# Minibinder substitutions against a Bradyrhizobium thioredoxin family protein

The binder covered a surface made mostly of loops on a thioredoxin family protein from an unclassified Bradyrhizobium. The patch offered a tryptophan and a methionine to pack against, exposed backbone for hydrogen bonding, and several charged side chains. All structures and binding effects here were computed rather than measured, and may be mistaken.

Target sequence: MMQISRTPHSAYSRRDVLRGGSALLASWLDAPGAAARIRAAVTKIGPVRSIDEFVRARQQASLSHRVTVVDVGADWCEFCETLDRTIFPNPTVSRLMNSLALIKVDVTAMDDANRELLGYLSVDGPPTVFVMDIESGREMPATRSVGAFEAADLARRLQPFSSVSAP

Starting minibinder, 68 residues: MSDEELRAELLKLGGYPPEILEVLVEAIREHGMSAEEVSRVFWQFVLEGGDPTDPEAARAALREAAAA

Folding the sequences together gives this model.
Amino acid sequence: MMQISRTPHSAYSRRDVLRGGSALLASWLDAPGAAARIRAAVTKIGPVRSIDEFVRARQQASLSHRVTVVDVGADWCEFCETLDRTIFPNPTVSRLMNSLALIKVDVTAMDDANRELLGYLSVDGPPTVFVMDIESGREMPATRSVGAFEAADLARRLQPFSSVSAP
Amino acid sequence: MSDEELRAELLKLGGYPPEILEVLVEAIREHGMSAEEVSRVFWQFVLEGGDPTDPEAARAALREAAAA
């Protein structure tokens, strides 16, 4: 009746055994949804400082978005502080940005990698903001702002790419 | 055109350290360059390896451009 001595071999691997597909799935199902965490966690990518970092940021953004805002700034750029502290947090702009990716480019060092990235983006210097189609890497027409601008100007440029209405 | 108005025009063209902004205003006054010209010269100087925070190097670049 007792056909075999029990071996403890399954005690350890038994945790995964099979119900193990079930245990793995249950563990997976108990976690907050990956899609929900991804959406909540990812609206801003960077800062990036080289072409290689920018290409990786585009790849990351492509997981959840079709278009991205590209924001080129530097710590020594006076309006760049206004952009970060006033323009992007503006309620209308912020709502439009919620449905878009944002890749932050930081050229504070202005080293060779920064200069190569600026050439790659066809940007002379900060601040520069535009909308890019992530898959093609193409700048969307009529979206580029150079130098100082107002929140209303940015909101108008973002409106075609957002799923939310400006107030 | 007042210096304040010149600063405002320059800030529509780019983000400059405050001491660089003053160098650009000087160049407009001293060399008769437009806001667009001084901005272009400055960013080319930076993209060619110039330090964007060095007012004396920027001033020299603008003086060279004005002499050309």

In the starting model, binder Leu11 and Gly15 formed backbone-to-backbone hydrogen bonds with target Ala148 and Pro126, respectively. Binder Pro17, Trp43, Pro52 and Thr53 gathered around target Trp76, while the backbone of binder Val46, Gly49 and Gly50 hydrogen-bonded to target Arg115. Each mutant was built on and compared with the best design up to that point, called the reference.

## 1. K12R

Binder Lys12, in helix 1, only grazed target Val146, Gly147 and Ala148. Per the model, K12R probably lowered affinity sharply, and the starting design remained the reference. Arginine kept the positive charge and the same faint contacts, so the contacts did not explain the loss.

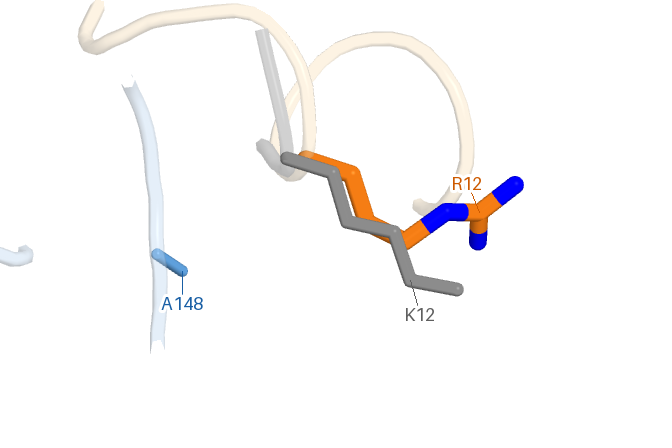
K12R beside target Ala148, with the old side chain in gray, the new one in orange and the target in blue. The close-ups each come from a single predicted structure, whose polar contacts are dashed; the text follows the consensus of the predictions, so the two can differ.

## 2. E36D

Binder Glu36, in helix 3, had no lasting contact with the target. Of the reference and the E36D mutant, neither was predicted to bind appreciably better, so the reference stood. Aspartate made no steady contact either, and shortening an acidic side chain outside the interface probably mattered little.

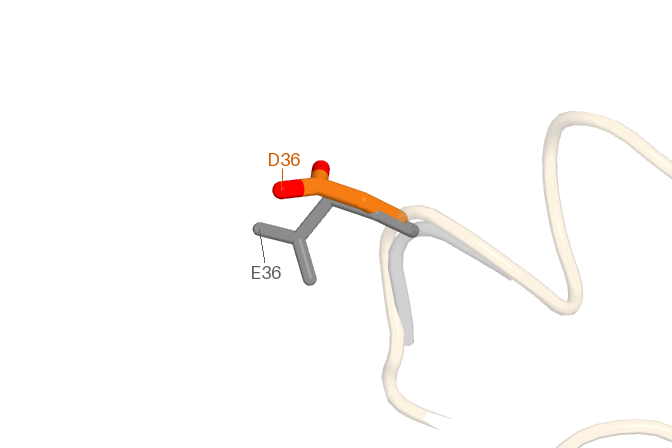
E36D, with no target residue near enough to be drawn.

## 3. P17S

Binder Pro17, in the loop before helix 2, rested against target Trp76. In the modelled complex, P17S was an affinity-enhancing substitution, and the mutant became the reference. Ser17 formed a backbone-to-backbone hydrogen bond with target Trp76. Proline lacks an amide hydrogen and restricts the main chain, so replacing it plausibly freed the backbone to make this bond. The gain may therefore have owed more to losing the ring than to adding a hydroxyl.

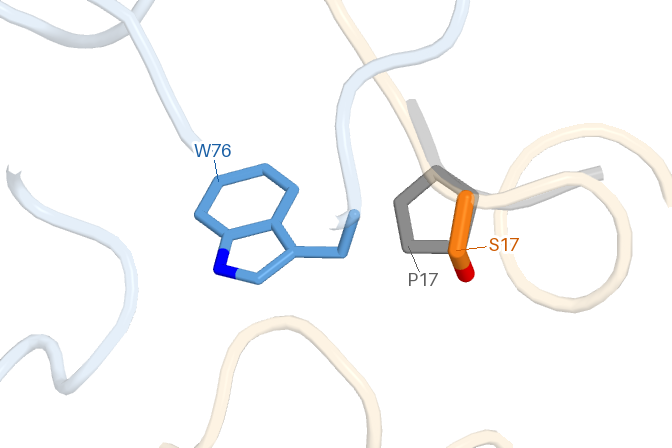
P17S next to target Trp76.

## 4. K12E/Y16W/P18I/P52V

Binder Lys12 grazed target Val146 to Ala148, and binder loop residue Tyr16 brushed target Trp76, Cys77 and Glu78. Binder Pro18, in helix 2, leaned on target Glu78, while Pro52, in the loop after helix 3, met target Trp76 and Met110. Predicted affinity after these substitutions stood far below that of the reference, and none was kept. The mutant could not be placed reliably on the target. Losing two rigid, well-packed prolines may have contributed, but no single cause could be separated out.

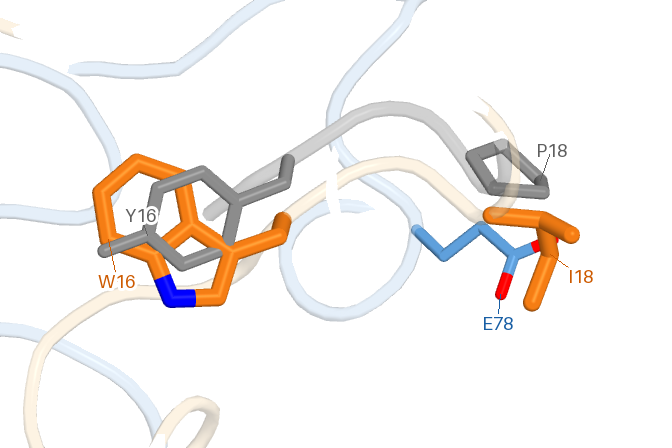
Y16W and P18I near target Glu78, with the mutant laid onto the reference pose.

## 5. G15F/Y16I/P18I/L47Q

Binder loop residue Gly15 bonded to the backbone of target Pro126, with Tyr16 skimming target Trp76 to Glu78 and Pro18 resting on that glutamate. Binder Leu47, in helix 3, lay against target Leu118. According to the structural model, the combination greatly decreased binding, and it was dropped. No dependable binding geometry emerged. A phenyl ring at position 15 may have crowded the close approach of the two backbones, although the other substitutions could also have been responsible.

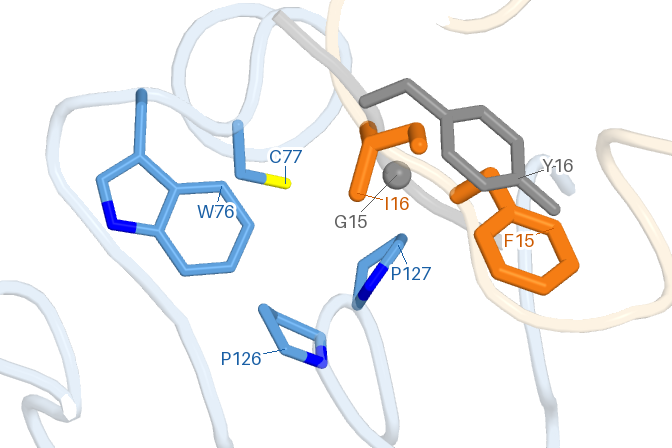
Y16I and G15F with target Trp76, Cys77, Pro126 and Pro127.

## 6. P18D

Binder Pro18 sat against target Glu78. Per the model, P18D probably cut affinity severely, so proline stayed. Asp18 brought a negative charge close to that of target Glu78, making repulsion a likely cause. The loss of proline's shape and rigidity near the start of helix 2 may have added to the cost.

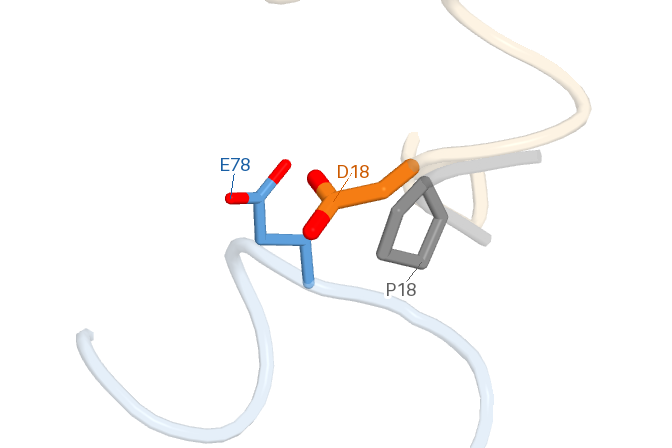
P18D beside target Glu78.

## 7. T53I

Binder loop residue Thr53 contacted target Trp76. Between the reference and the T53I mutant, the prediction showed no clear preference, and threonine was retained. Ile53 lay against the same indole ring. Both side chains are beta-branched, and their similar performance suggested that this contact did not need the threonine hydroxyl.

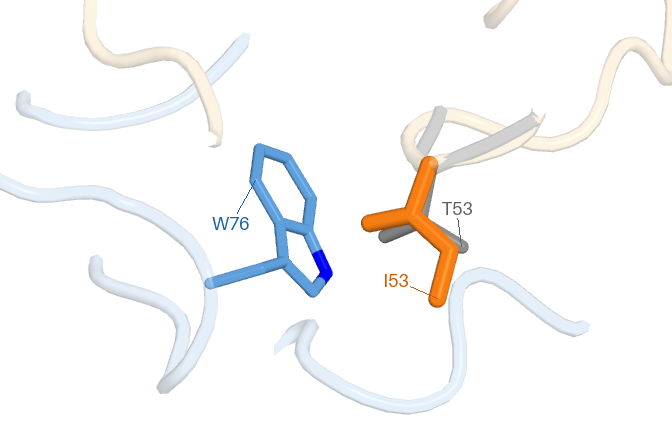
T53I next to target Trp76.

## 8. G15R/W43F/V46I/L47Q

Binder Gly15 hydrogen-bonded to target Pro126. In binder helix 3, Trp43 spanned target Trp76, Asp124, Gly125 and Pro126; Val46 touched target Met110 and bonded through its backbone to target Arg115; and Leu47 met target Leu118. For the modelled complex, this set was strongly affinity-reducing, and the reference was unchanged. The binder's position became uncertain. Shrinking the broad tryptophan contact while enlarging Gly15 could have disturbed both sides of the grip on target Pro126, though neither effect was isolated.

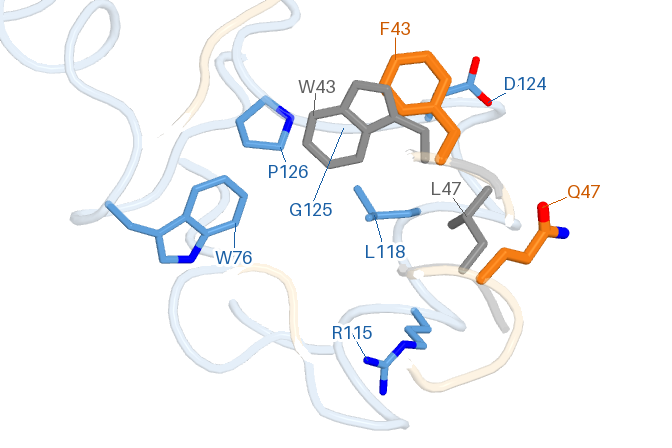
W43F and L47Q overlaid on the reference pose, with target Trp76, Arg115, Leu118 and Asp124 to Pro126.

## 9. G15W

Binder Gly15 held its loop against target Pro126 through a hydrogen bond between the main chains. Computed affinity after G15W fell far below that of the reference, and glycine was kept. This substitution alone left the model without a trustworthy complex. Glycine fits tight spaces and adopts backbone angles that other residues resist, and either property could have been needed here. That reading also fitted the earlier mutants carrying phenylalanine or arginine at this position.

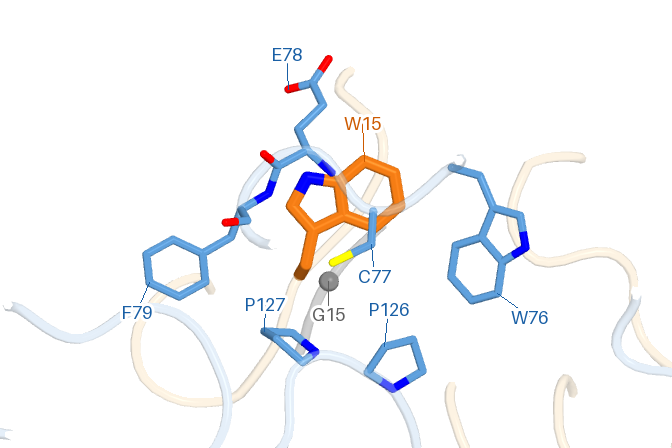
G15W among target Trp76, Cys77, Glu78, Phe79, Pro126 and Pro127.

## 10. G50D

Binder Gly50, in the loop after helix 3, hydrogen-bonded through its backbone to target Arg115. According to the structural model, G50D decreased binding, and it was not carried forward. Asp50 preserved that bond but gained no salt bridge with the arginine. The contacts thus left the loss unexplained, although strain in a turn suited to glycine was one possibility.

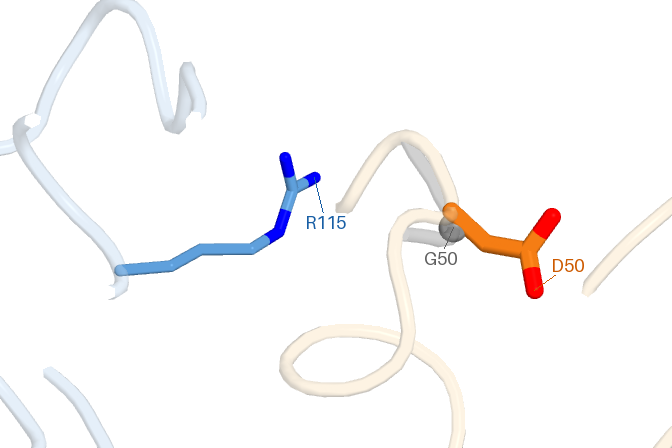
G50D beside target Arg115.

## 11. L11A/K12R/E19P/L47R

In binder helix 1, Leu11 bonded to the backbone of target Ala148 and Lys12 lightly touched target Val146 to Ala148. Binder Glu19, in helix 2, had no stable target contact, and Leu47 rested on target Leu118. Per the model, these substitutions together probably boosted affinity, and all four joined P17S in the new reference.

Arg47 formed a salt bridge with target Asp124 in place of the hydrophobic contact. Ala11 retained the backbone bond, Arg12 remained at the fringe, and Pro19 made no steady contact. The new charge pair was a plausible source of the gain, and proline might have steadied the first turn of helix 2, but no substitution could be credited individually. K12R had been very unfavorable alone, so its cost was apparently either outweighed or dependent on the surrounding sequence.

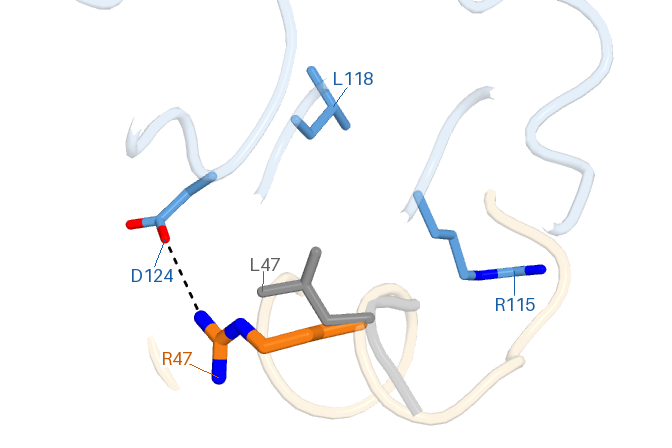
L47R with target Arg115, Leu118 and Asp124.

## 12. G14A/S17D/P18D/P52D

Binder loop residue Gly14 skimmed target Pro126, Pro127 and Gly147, while Ser17 both bonded to and lay against target Trp76. Binder Pro18 now only brushed target Glu78, and Pro52 contacted target Trp76 and Met110. Of the two designs, the reference was predicted to be the better binder by far, and it stayed. The mutant had no reliable docked arrangement. New acidic groups near target Glu78 may have been repelled, as suspected for P18D alone, and Asp52 would have put a charge into a nonpolar contact.

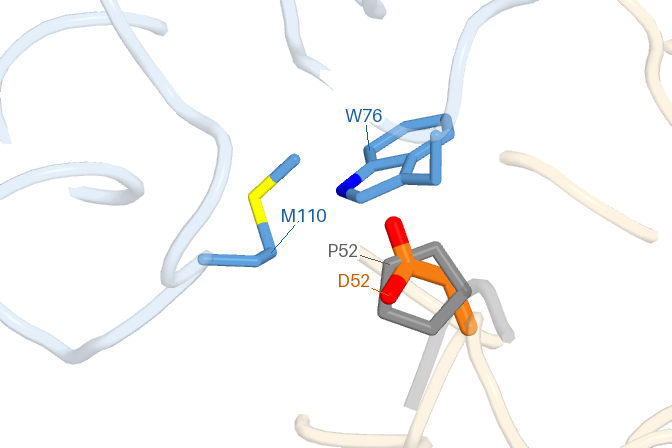
P52D near target Trp76 and Met110, with the mutant superimposed on the reference pose.

## 13. A11E/G14D/P18F/W43H

Binder Ala11 bonded to the backbone of target Ala148. Gly14 made glancing contact with target Pro126, Pro127 and Gly147, as Pro18 did with target Glu78, and binder Trp43 covered target Trp76 and Asp124 to Pro126. In the computed complex, the combination was heavily affinity-reducing, and it was discarded. Placement was too uncertain to assign new contacts. Histidine, being smaller and more polar, may have failed to replace the packing of Trp43, but the accompanying substitutions prevented a firm attribution.

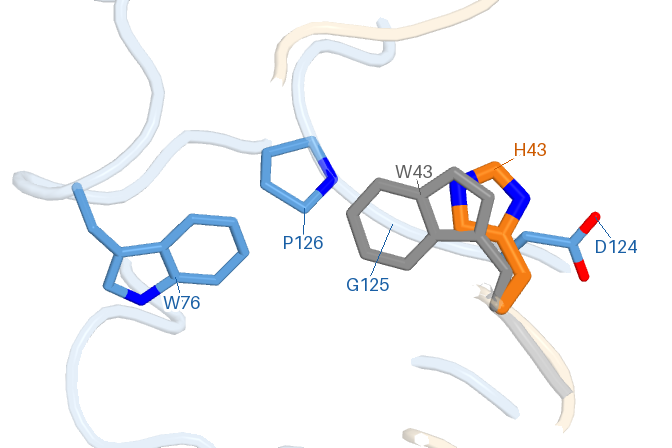
W43H laid onto the reference pose, with target Trp76, Asp124, Gly125 and Pro126.

## 14. R12M/G14A/Y16H/P52F

Binder Arg12 and Gly14 lightly touched the target loops around Gly147 and Pro126, and binder Tyr16 grazed target Trp76 to Glu78. Binder Pro52 nestled against target Trp76 and Met110. Expected affinity after these substitutions stood far below that of the reference, which was retained. The model settled on no convincing complex. Phenylalanine may have been too bulky for the proline's place, or Ala14 may have distorted its loop; this mutant could not distinguish such causes.

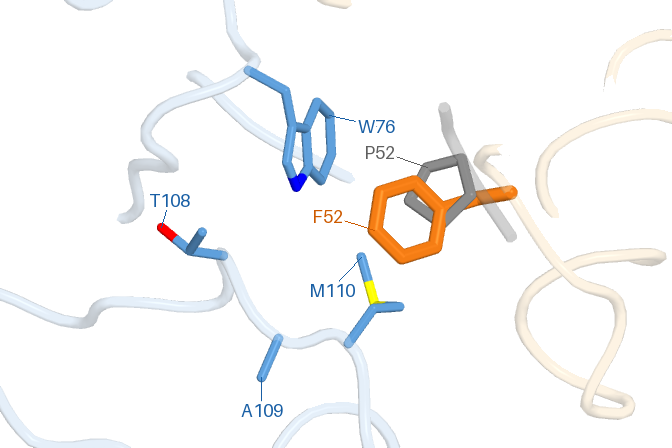
P52F with target Trp76, Thr108, Ala109 and Met110.

## 15. R12W/G14N/G15L/S17F

Binder Arg12 and Gly14 made only faint contacts around target Gly147, whereas binder Gly15 and Ser17 supplied backbone bonds to target Pro126 and Trp76. According to the structural model, the substitutions decreased binding steeply, and none was adopted. No bound orientation could be trusted. Replacing both glycines and adding bulk probably disrupted the loop's close fit, in keeping with G15W, although position 15 need not have been the only cause.

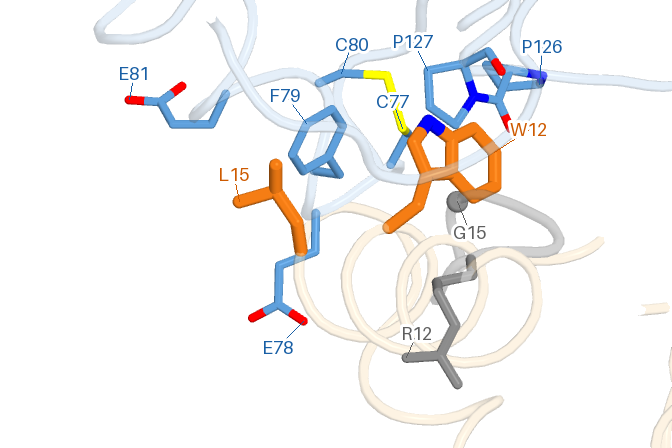
R12W and G15L overlaid on the reference pose, with target Cys77 to Glu81, Pro126 and Pro127.

## 16. R12Y/L13Y/R47E/T53R

In binder helix 1, Arg12 brushed target Val146 to Ala148, and Leu13 brushed target Val146 and Gly147. Binder Arg47 paired with target Asp124, and Thr53 rested on target Trp76. Per the model, this mutant probably had lower affinity, so the reference held.

Tyr12 packed against target Ala148, Tyr13 just reached target Val146, and Arg53 maintained contact with target Trp76. Binder Pro18 also settled back onto target Glu78. Glu47, however, lost the salt bridge and only grazed target Arg115. The charge reversal may have outweighed the added packing, though it was not tested alone.

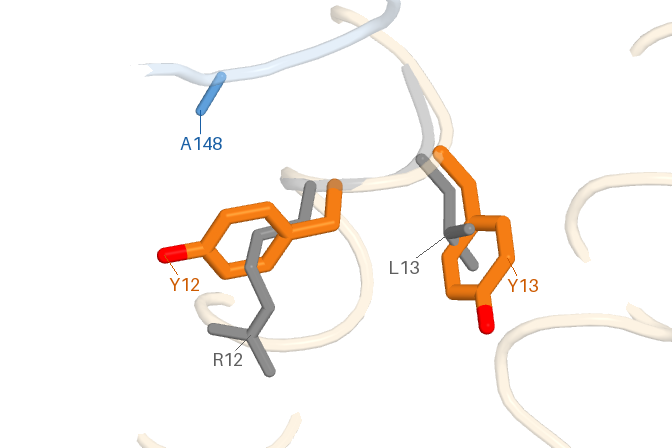
R12Y and L13Y near target Ala148.

## 17. P18D/V46N/G50A/P52L

Binder Pro18 skimmed target Glu78, and the backbones of binder Val46 and Gly50 bonded to target Arg115. Val46 also touched target Met110, while binder Pro52 met both that methionine and target Trp76. Of the reference and this mutant, the reference was by far the stronger predicted binder and was kept. The mutant's binding mode was unresolved. P18D had already been costly alone in an earlier reference, and the other substitutions may have loosened the fit around target Met110 and Arg115.

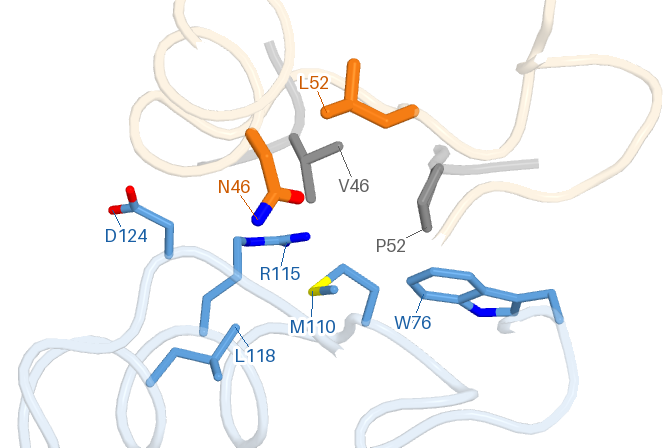
V46N and P52L with target Trp76, Met110, Arg115, Leu118 and Asp124.

## The final design and what the target favored

The best design was mutant 11, which carried L11A/K12R/P17S/E19P/L47R relative to the start. It was predicted to bind better than the starting design, and its interface was modelled with confidence.

Final sequence: MSDEELRAELARLGGYSPPILEVLVEAIREHGMSAEEVSRVFWQFVREGGDPTDPEAARAALREAAAA

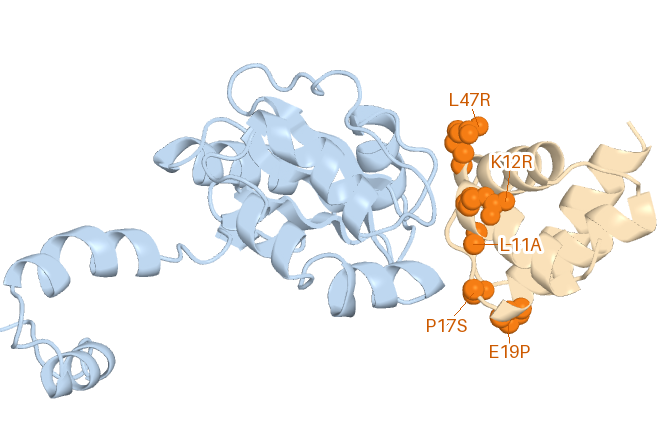
The whole final complex, with the target in pale blue, the binder in pale orange and side chains that differ from the start as orange spheres.

The predictions favored a binder whose main chain could reach the target's, with binder positions 11, 15 and 17 bonding to target Ala148, Pro126 and Trp76. Leucine and alanine both supported the bond at 11, glycine was preferred at 15, and serine outperformed proline at 17.

Binder Trp43, Val46 and Pro52 supplied nonpolar packing around target Trp76 and Met110, though they were replaced only in combinations, leaving their individual importance uncertain. Position 53 accepted threonine or isoleucine. Target Arg115 was held by the binder backbone at 46, 49 and 50, with glycine preferred over aspartate at 50. The favored combination also placed a positive arginine at binder position 47, opposite target Asp124.

The predictions argued most directly against bulk at binder position 15 and a negative charge at 18, and more tentatively against an acid at 47. Light contact did not make a position safe to change: arginine at binder position 12 was costly alone yet present in the best design, so it was supported only in that combination.